# Nanobody design against an Aquabacterium DUF3297 domain-containing protein

Target sequence: MSDNHAERPALPDHLAVDPRSPHHDRTVLAHDIGIRFNDKERHDVEEYCISEGWVKVAAGKTVDRKGRPLLIKLKGKVEVFYR

Starting nanobody, numbered sequentially along the chain: QVQLQESGGGLVQPGGSLRLSCAASGRFGIRSAMGWFRQAPGKGREFVASIRWISGSTDYTDSVKGRFTISRDNAKNTMYLQMNNLKPEDTATYYCARALDYDEIRYPSLVDHWGQGTQVTVSS

Computed backbone of the complex, before any changes:
Amino acid sequence: MSDNHAERPALPDHLAVDPRSPHHDRTVLAHDIGIRFNDKERHDVEEYCISEGWVKVAAGKTVDRKGRPLLIKLKGKVEVFYR
Amino acid sequence: QVQLQESGGGLVQPGGSLRLSCAASGRFGIRSAMGWFRQAPGKGREFVASIRWISGSTDYTDSVKGRFTISRDNAKNTMYLQMNNLKPEDTATYYCARALDYDEIRYPSLVDHWGQGTQVTVSS
Repeated sequence: MSDNHAERPALPDHLAVDPRSPHHDRTVLAHDIGIRFNDKERHDVEEYCISEGWVKVAAGKTVDRKGRPLLIKLKGKVEVFYR
Repeated sequence: QVQLQESGGGLVQPGGSLRLSCAASGRFGIRSAMGWFRQAPGKGREFVASIRWISGSTDYTDSVKGRFTISRDNAKNTMYLQMNNLKPEDTATYYCARALDYDEIRYPSLVDHWGQGTQVTVSS
């Protein structure tokens, strides 16, 4: 229990899977991270920001002008934790 | 909409090799995983291997360890399965799978999307 907390980096306020993002952090992303949005765990989060209160997820069937799935921002309470 | 398309199957002799590819459309999140399953006639889908999409961490069923290698190319949204030292018991339809959460990828009922399958036949 205590060993997991002591060996893992602090979870950042803002984290993105996009390697071009300034919020990309491969060290953190290598760990088992859970994300709760509005008190319910989500499995589809691509980016989050705790202080601003949002997550980014794929928009389902919605696509941009080039036919790629759009990323949408959902505003709400964000909690993150190590599993 | 997520779509998965496998390729690379075929007929090979025992001891031979094949490389499967799975081209994926769609987006991947922090917890996403992809994997390979296989299904022999009259049997259920069996987990073969998985990869956590962002970190690259891999997992294998015991019967393929040391012979199969899963990998991915994030830039091409493509997963691969290198199959070496193939045996007749590896004969099956191989399916690409995606799960929203890498704790779910091992279980067929929790897989989010499936490909259409590619046939691998290992025969003398």

All structures and binding outcomes here are computed predictions, with no experimental measurements behind them.

## CDR2 and its neighboring loops

The first candidate combines I54V and Y102F. Binder Ile54 rests against target Val17 and Leu29, while Tyr102 in CDR3 hydrogen-bonds to target Asp32. The result is a predicted loss against the starting design, which remains the reference. No reliable pose emerges. Valine offers less nonpolar surface and phenylalanine lacks the hydroxyl, so either could be responsible.

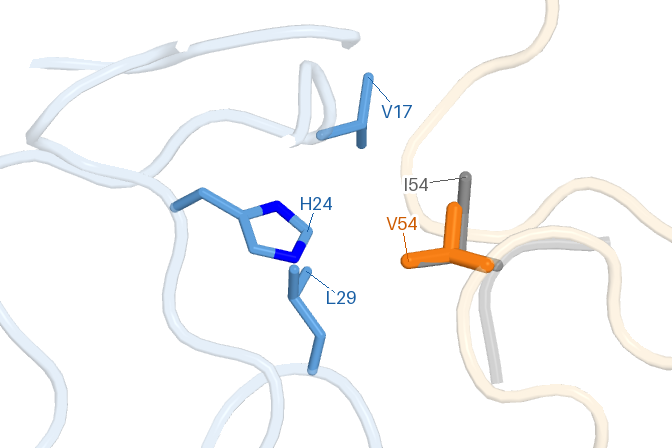
I54V beside target Val17, His24 and Leu29, with the old side chain gray, the new one orange and target residues blue. Throughout, dashed lines are the polar contacts of just the one model drawn; the text goes by what most predictions agree on, which may be fewer bonds.

Next come L100G and D101E in CDR3. Both original residues lean on target His43, and Asp101 also hydrogen-bonds to it. A large predicted loss follows, with the binder's placement uncertain. Glycine removes a side chain and loosens the loop, while the longer glutamate may overshoot the histidine.

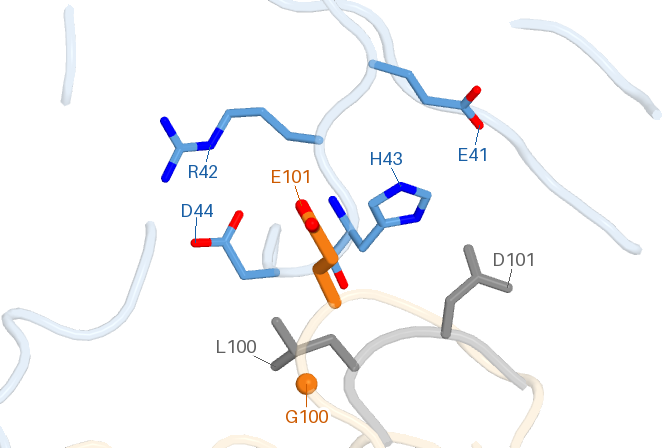
L100G and D101E overlaid on the reference pose, near target Arg42, His43 and Asp44.

F28L and I54T change binder Phe28, which grazes target Val17 and Glu46, and Ile54 on the Val17/Leu29 patch. This too is a large predicted loss, without a dependable pose. Threonine's hydroxyl seems a poor match for that nonpolar patch, though Leu28 may contribute.

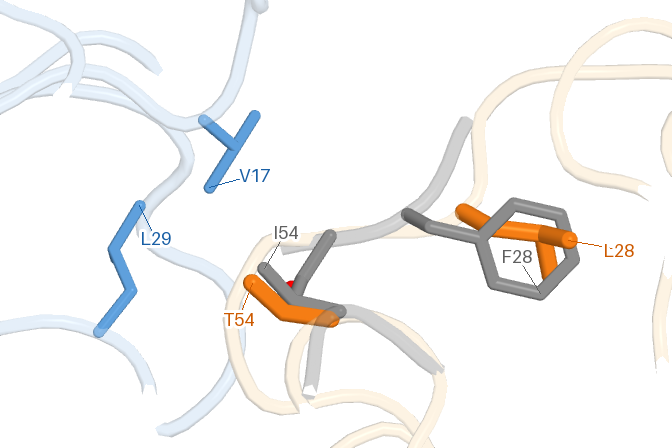
F28L and I54T overlaid on the reference pose, with target Val17 and Leu29.

G26F replaces a binder glycine that brushes target Pro69, and I54F puts a ring at the Val17/Leu29 contact. The pair gives a predicted gain and becomes the reference. Phe54 covers the same target residues, and Phe26 still only skims Pro69. The patch evidently accommodates an aromatic side chain, but the contacts do not reveal which mutation helps.

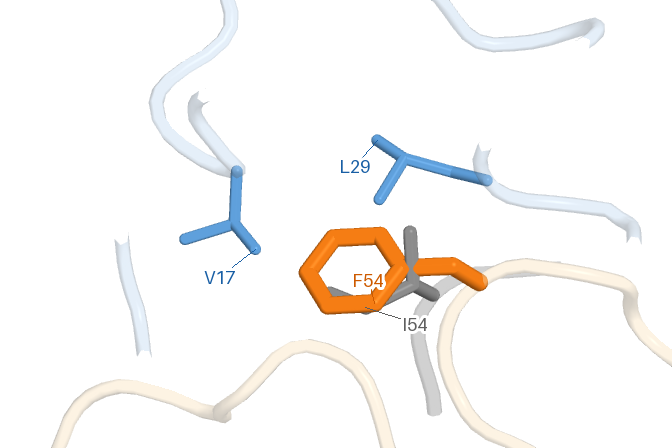
I54F next to target Val17 and Leu29.

## CDR1 and the hydrophobic pocket

G29Y and I30A alter the middle of CDR1. Binder Gly29 lies lightly against target Val17, Val45 and Glu46. Ile30 sits in a pocket of target Val17, Leu29, Ile33, Ile35, Val45, Glu46 and Tyr48, and its backbone hydrogen-bonds to that of Val45. The predicted loss is large, and no convincing complex forms. Alanine probably leaves the pocket underfilled, and tyrosine may crowd its rim.

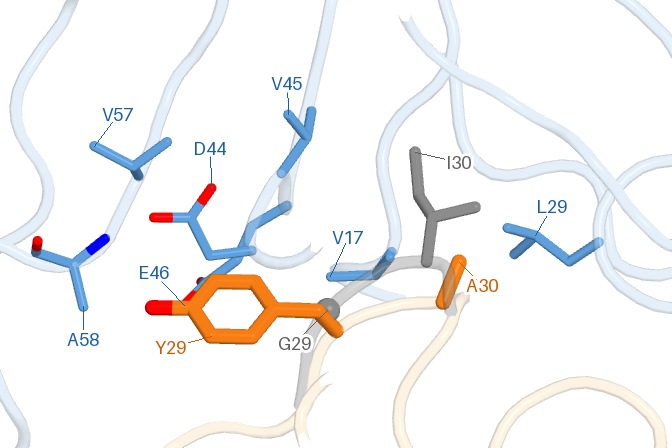
G29Y and I30A overlaid on the reference pose, near target Val17, Leu29, Val45 and Glu46.

G29S and I30L make milder changes to the same rim and pocket residues. They also bring a large predicted loss. Binder Ser29 hydrogen-bonds to the backbone of target His43 and touches Asp44. Leu30 keeps the backbone bond and much of the pocket, reaching target Leu15 while losing Ile33 and Glu46. These reasonable contacts hardly explain the drop; perhaps the site needs isoleucine's branching or glycine's backbone freedom.

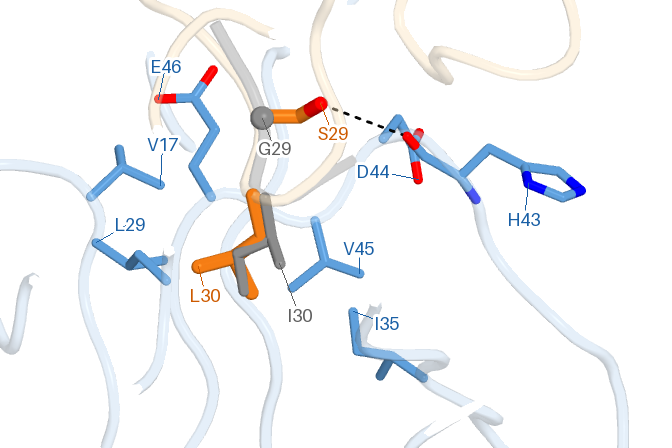
G29S and I30L among target Val17, Leu29, Ile35, His43, Asp44 and Val45.

Another candidate pairs I30N, in the pocket, with L100T, where binder Leu100 meets target His43. The outcome is a large predicted loss with no trustworthy pose. Burying a polar amide among aliphatic side chains is the likeliest cost, though Thr100 is not tested alone.

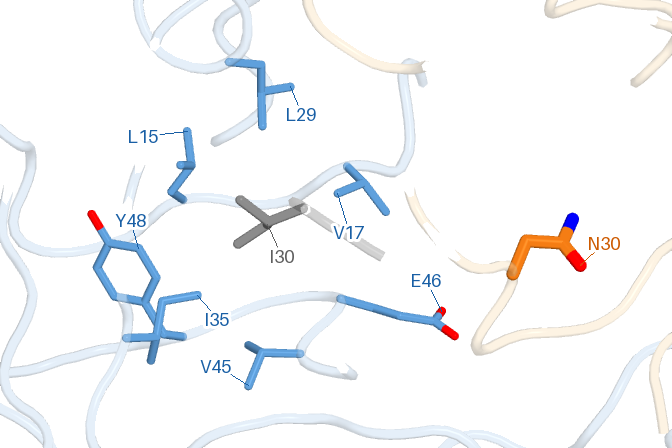
I30N overlaid on the reference pose, amid target Val17, Leu29, Ile35 and Val45.

## The contacts around target Asp32 and His43

F28H, L100V and Y102W arrive together. In the reference, binder Phe28 is peripheral, Leu100 touches target His43, and Tyr102 no longer has a consistent partner. A predicted gain makes this the new reference. His28 remains peripheral, Val100 contacts target His43 and Asp44, and Trp102 lies against Asp32. The broad indole may bridge the gap better than tyrosine, but the credit belongs to the group.

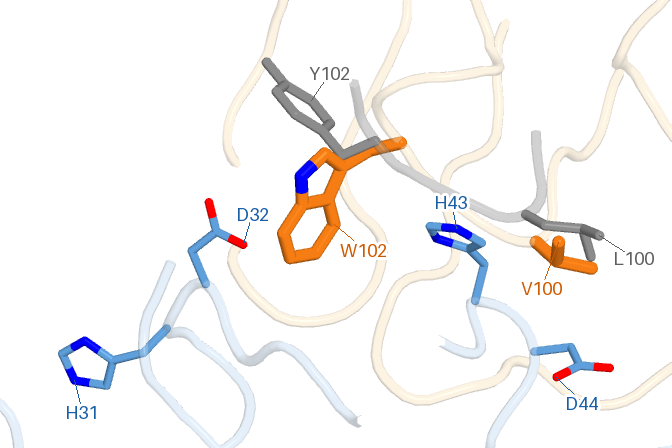
L100V and Y102W with target His31, Asp32, His43 and Asp44.

F54S and V100A shrink the binder's contacts with target Val17/Leu29 and His43/Asp44, respectively. Here the predicted loss is large and the docking unresolved. Stripping nonpolar surface from both loops probably leaves too little support around CDR1.

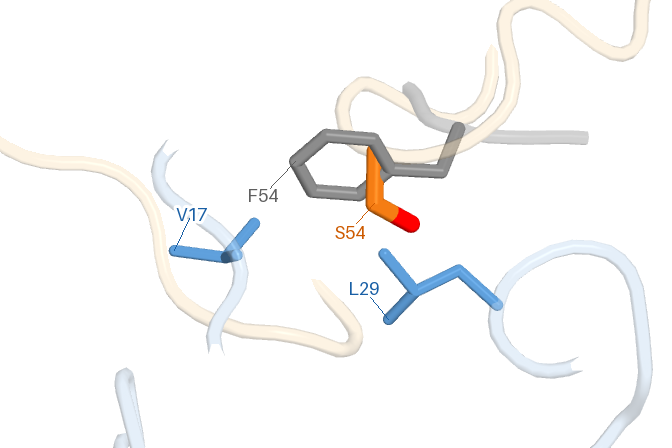
F54S opposite target Val17 and Leu29.

R31K and D103E both preserve charge. Binder Arg31 forms a salt bridge with target Asp32, hydrogen-bonds to the Ile33 backbone and lies against Arg83 despite their like charges. Asp103 only brushes that target arginine. The candidate shows a large predicted loss and has no settled pose. Lysine may be unable to serve Asp32 and Ile33 at once as a guanidinium can, although Glu103 could also matter.

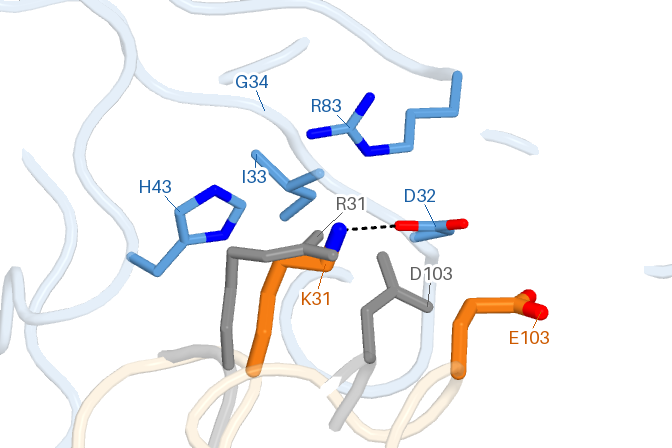
R31K and D103E near target Asp32, Ile33, His43 and Arg83.

I30G removes the binder's pocket side chain, while D112Q changes a residue in marginal contact with target Lys61. Again there is a large predicted loss, with no credible placement. The emptied pocket is a more plausible cause than the distant loss of charge.

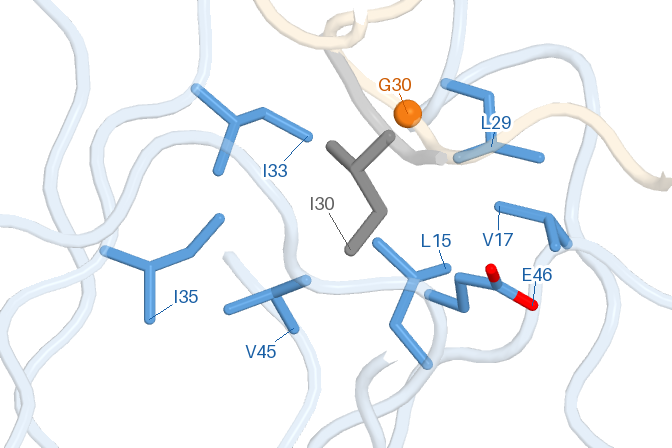
I30G overlaid on the reference pose, surrounded by target Val17, Leu29, Ile33, Ile35 and Val45.

F54I restores the original residue at target Val17/Leu29, and D101N neutralizes the binder aspartate that hydrogen-bonds to target His43. This yields a predicted gain, and both mutations enter the reference. Each position keeps its partners, but CDR1 adjusts. Binder Arg27 reaches target Ala58, and Arg31 gives up its packing against Arg83 for contact and a backbone hydrogen bond with His43. Ile30 loses target Glu46 and Tyr48. The benefit may come from this reseating, which cannot be assigned to either mutation.

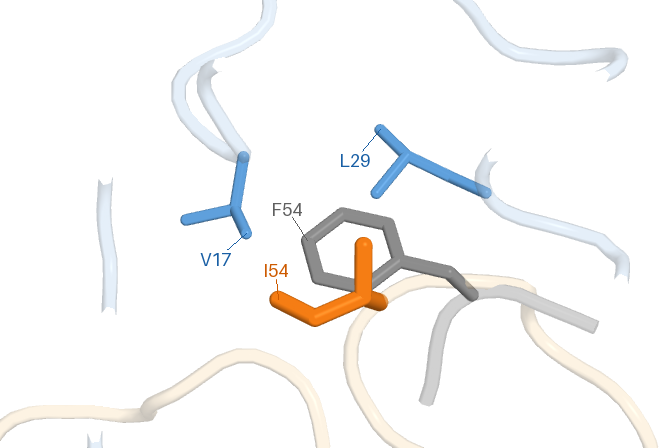
F54I alongside target Val17 and Leu29.

## Across CDR1 and CDR2

R27G, I30F and S55R form the next candidate. Binder Arg27 makes a salt bridge with target Glu46, hydrogen-bonds to the Pro69 backbone and lies along Ala58 and Leu71. Ile30 fills the pocket, and Ser55 skims target Leu29 and Ala30. The model returns a large predicted loss and cannot place the binder reliably. Deleting the arginine's network is probably costly, and Phe30 may be too bulky.

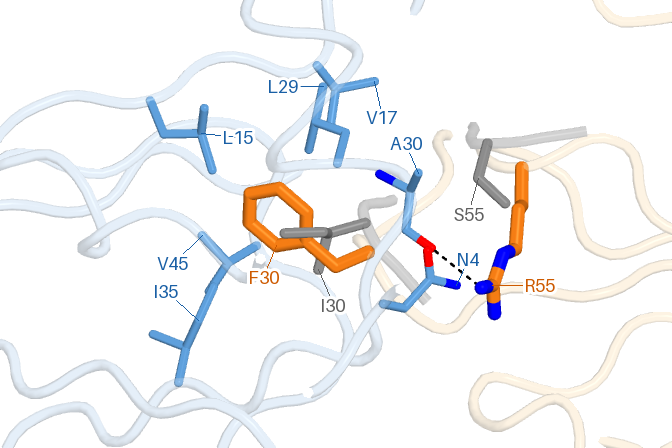
I30F and S55R near target Val17, Leu29, Ala30, Ile35 and Val45.

R31W, I54L and V100L change the binder's link to target Asp32, Ile33 and His43, its Val17/Leu29 contact, and what is now a faint touch on His43. Together they produce a large predicted loss, leaving the pose in doubt. Tryptophan cannot form the salt bridge, making it the main suspect, especially as earlier references tolerate Leu100.

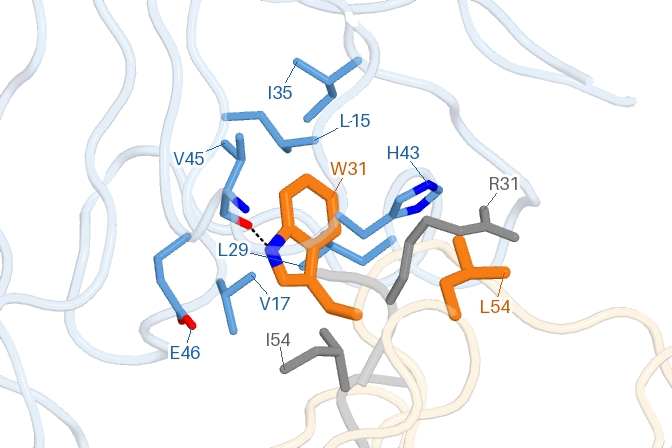
R31W and I54L with target Val17, Leu29, Ile35, His43 and Val45.

G29P and I54A replace the binder glycine running past target His43 through Glu46 and the isoleucine on Val17/Leu29. A large predicted loss results, with no well-defined complex. Proline could distort the backbone just before Ile30, while alanine probably covers too little of the patch.

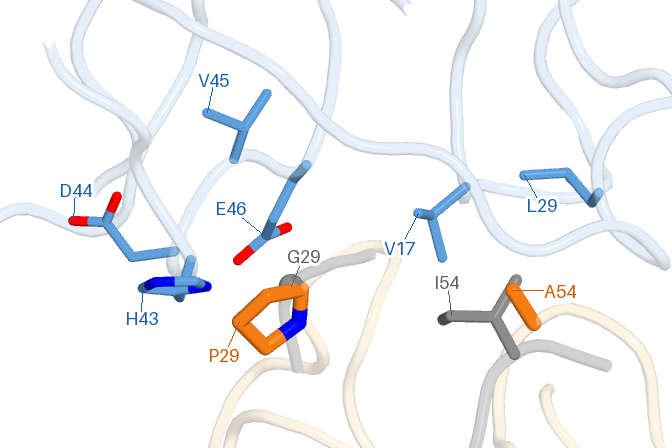
G29P and I54A near target Val17, Leu29, Asp44 and Val45.

I30Y and R31M alter the binder's pocket residue and its salt bridge to target Asp32. The predicted loss is large, and the nanobody adopts a different pose. Tyr30 still touches the pocket residues but now makes backbone hydrogen bonds with target Leu29 and His31, plus a bond to the Val45 backbone. Met31 moves to target Val17, His24 and Leu29. A larger pocket residue and a missing charge probably both disturb the loop's original seating.

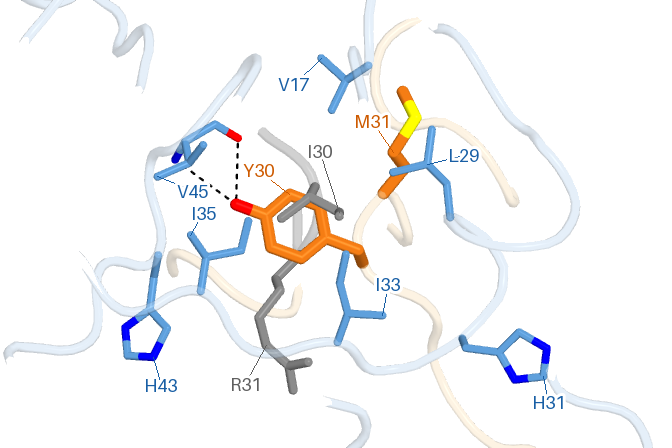
I30Y and R31M among target Val17, Leu29, His31, Ile33, His43 and Val45.

## The whole interface

The best design is the reference established by F54I and D101N. Relative to the start, it carries G26F, F28H, L100V, D101N and Y102W, and shows a large predicted gain with a confidently modelled interface.

Final sequence: QVQLQESGGGLVQPGGSLRLSCAASFRHGIRSAMGWFRQAPGKGREFVASIRWISGSTDYTDSVKGRFTISRDNAKNTMYLQMNNLKPEDTATYYCARAVNWDEIRYPSLVDHWGQGTQVTVSS

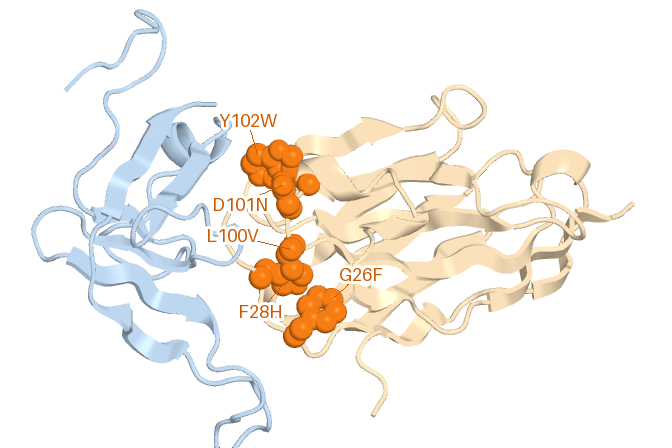
The final complex, with the target pale blue, the binder pale orange and side chains that differ from the start as orange spheres.

The predictions favor a binder anchored through CDR1. Ile30 fits the target pocket of Val17, Leu29, Ile33 and Ile35 while its backbone pairs with Val45. Arginines flank it, with Arg27 engaging target Glu46 and Pro69, and Arg31 engaging Asp32, Ile33 and His43. Glycine is the favored residue at binder position 29.

Around that anchor, the predictions favor isoleucine or phenylalanine at binder position 54 against target Val17/Leu29. In CDR3 they favor valine or leucine at 100, a short hydrogen-bonding residue such as asparagine at 101 for target His43, and tryptophan at 102 beside Asp32.

Avoid replacing Gly29, Ile30 or either arginine, even conservatively, and avoid small or polar residues at 54 and 100. Every candidate combines mutations, so these preferences are inferred from patterns, with the strongest support at Ile30.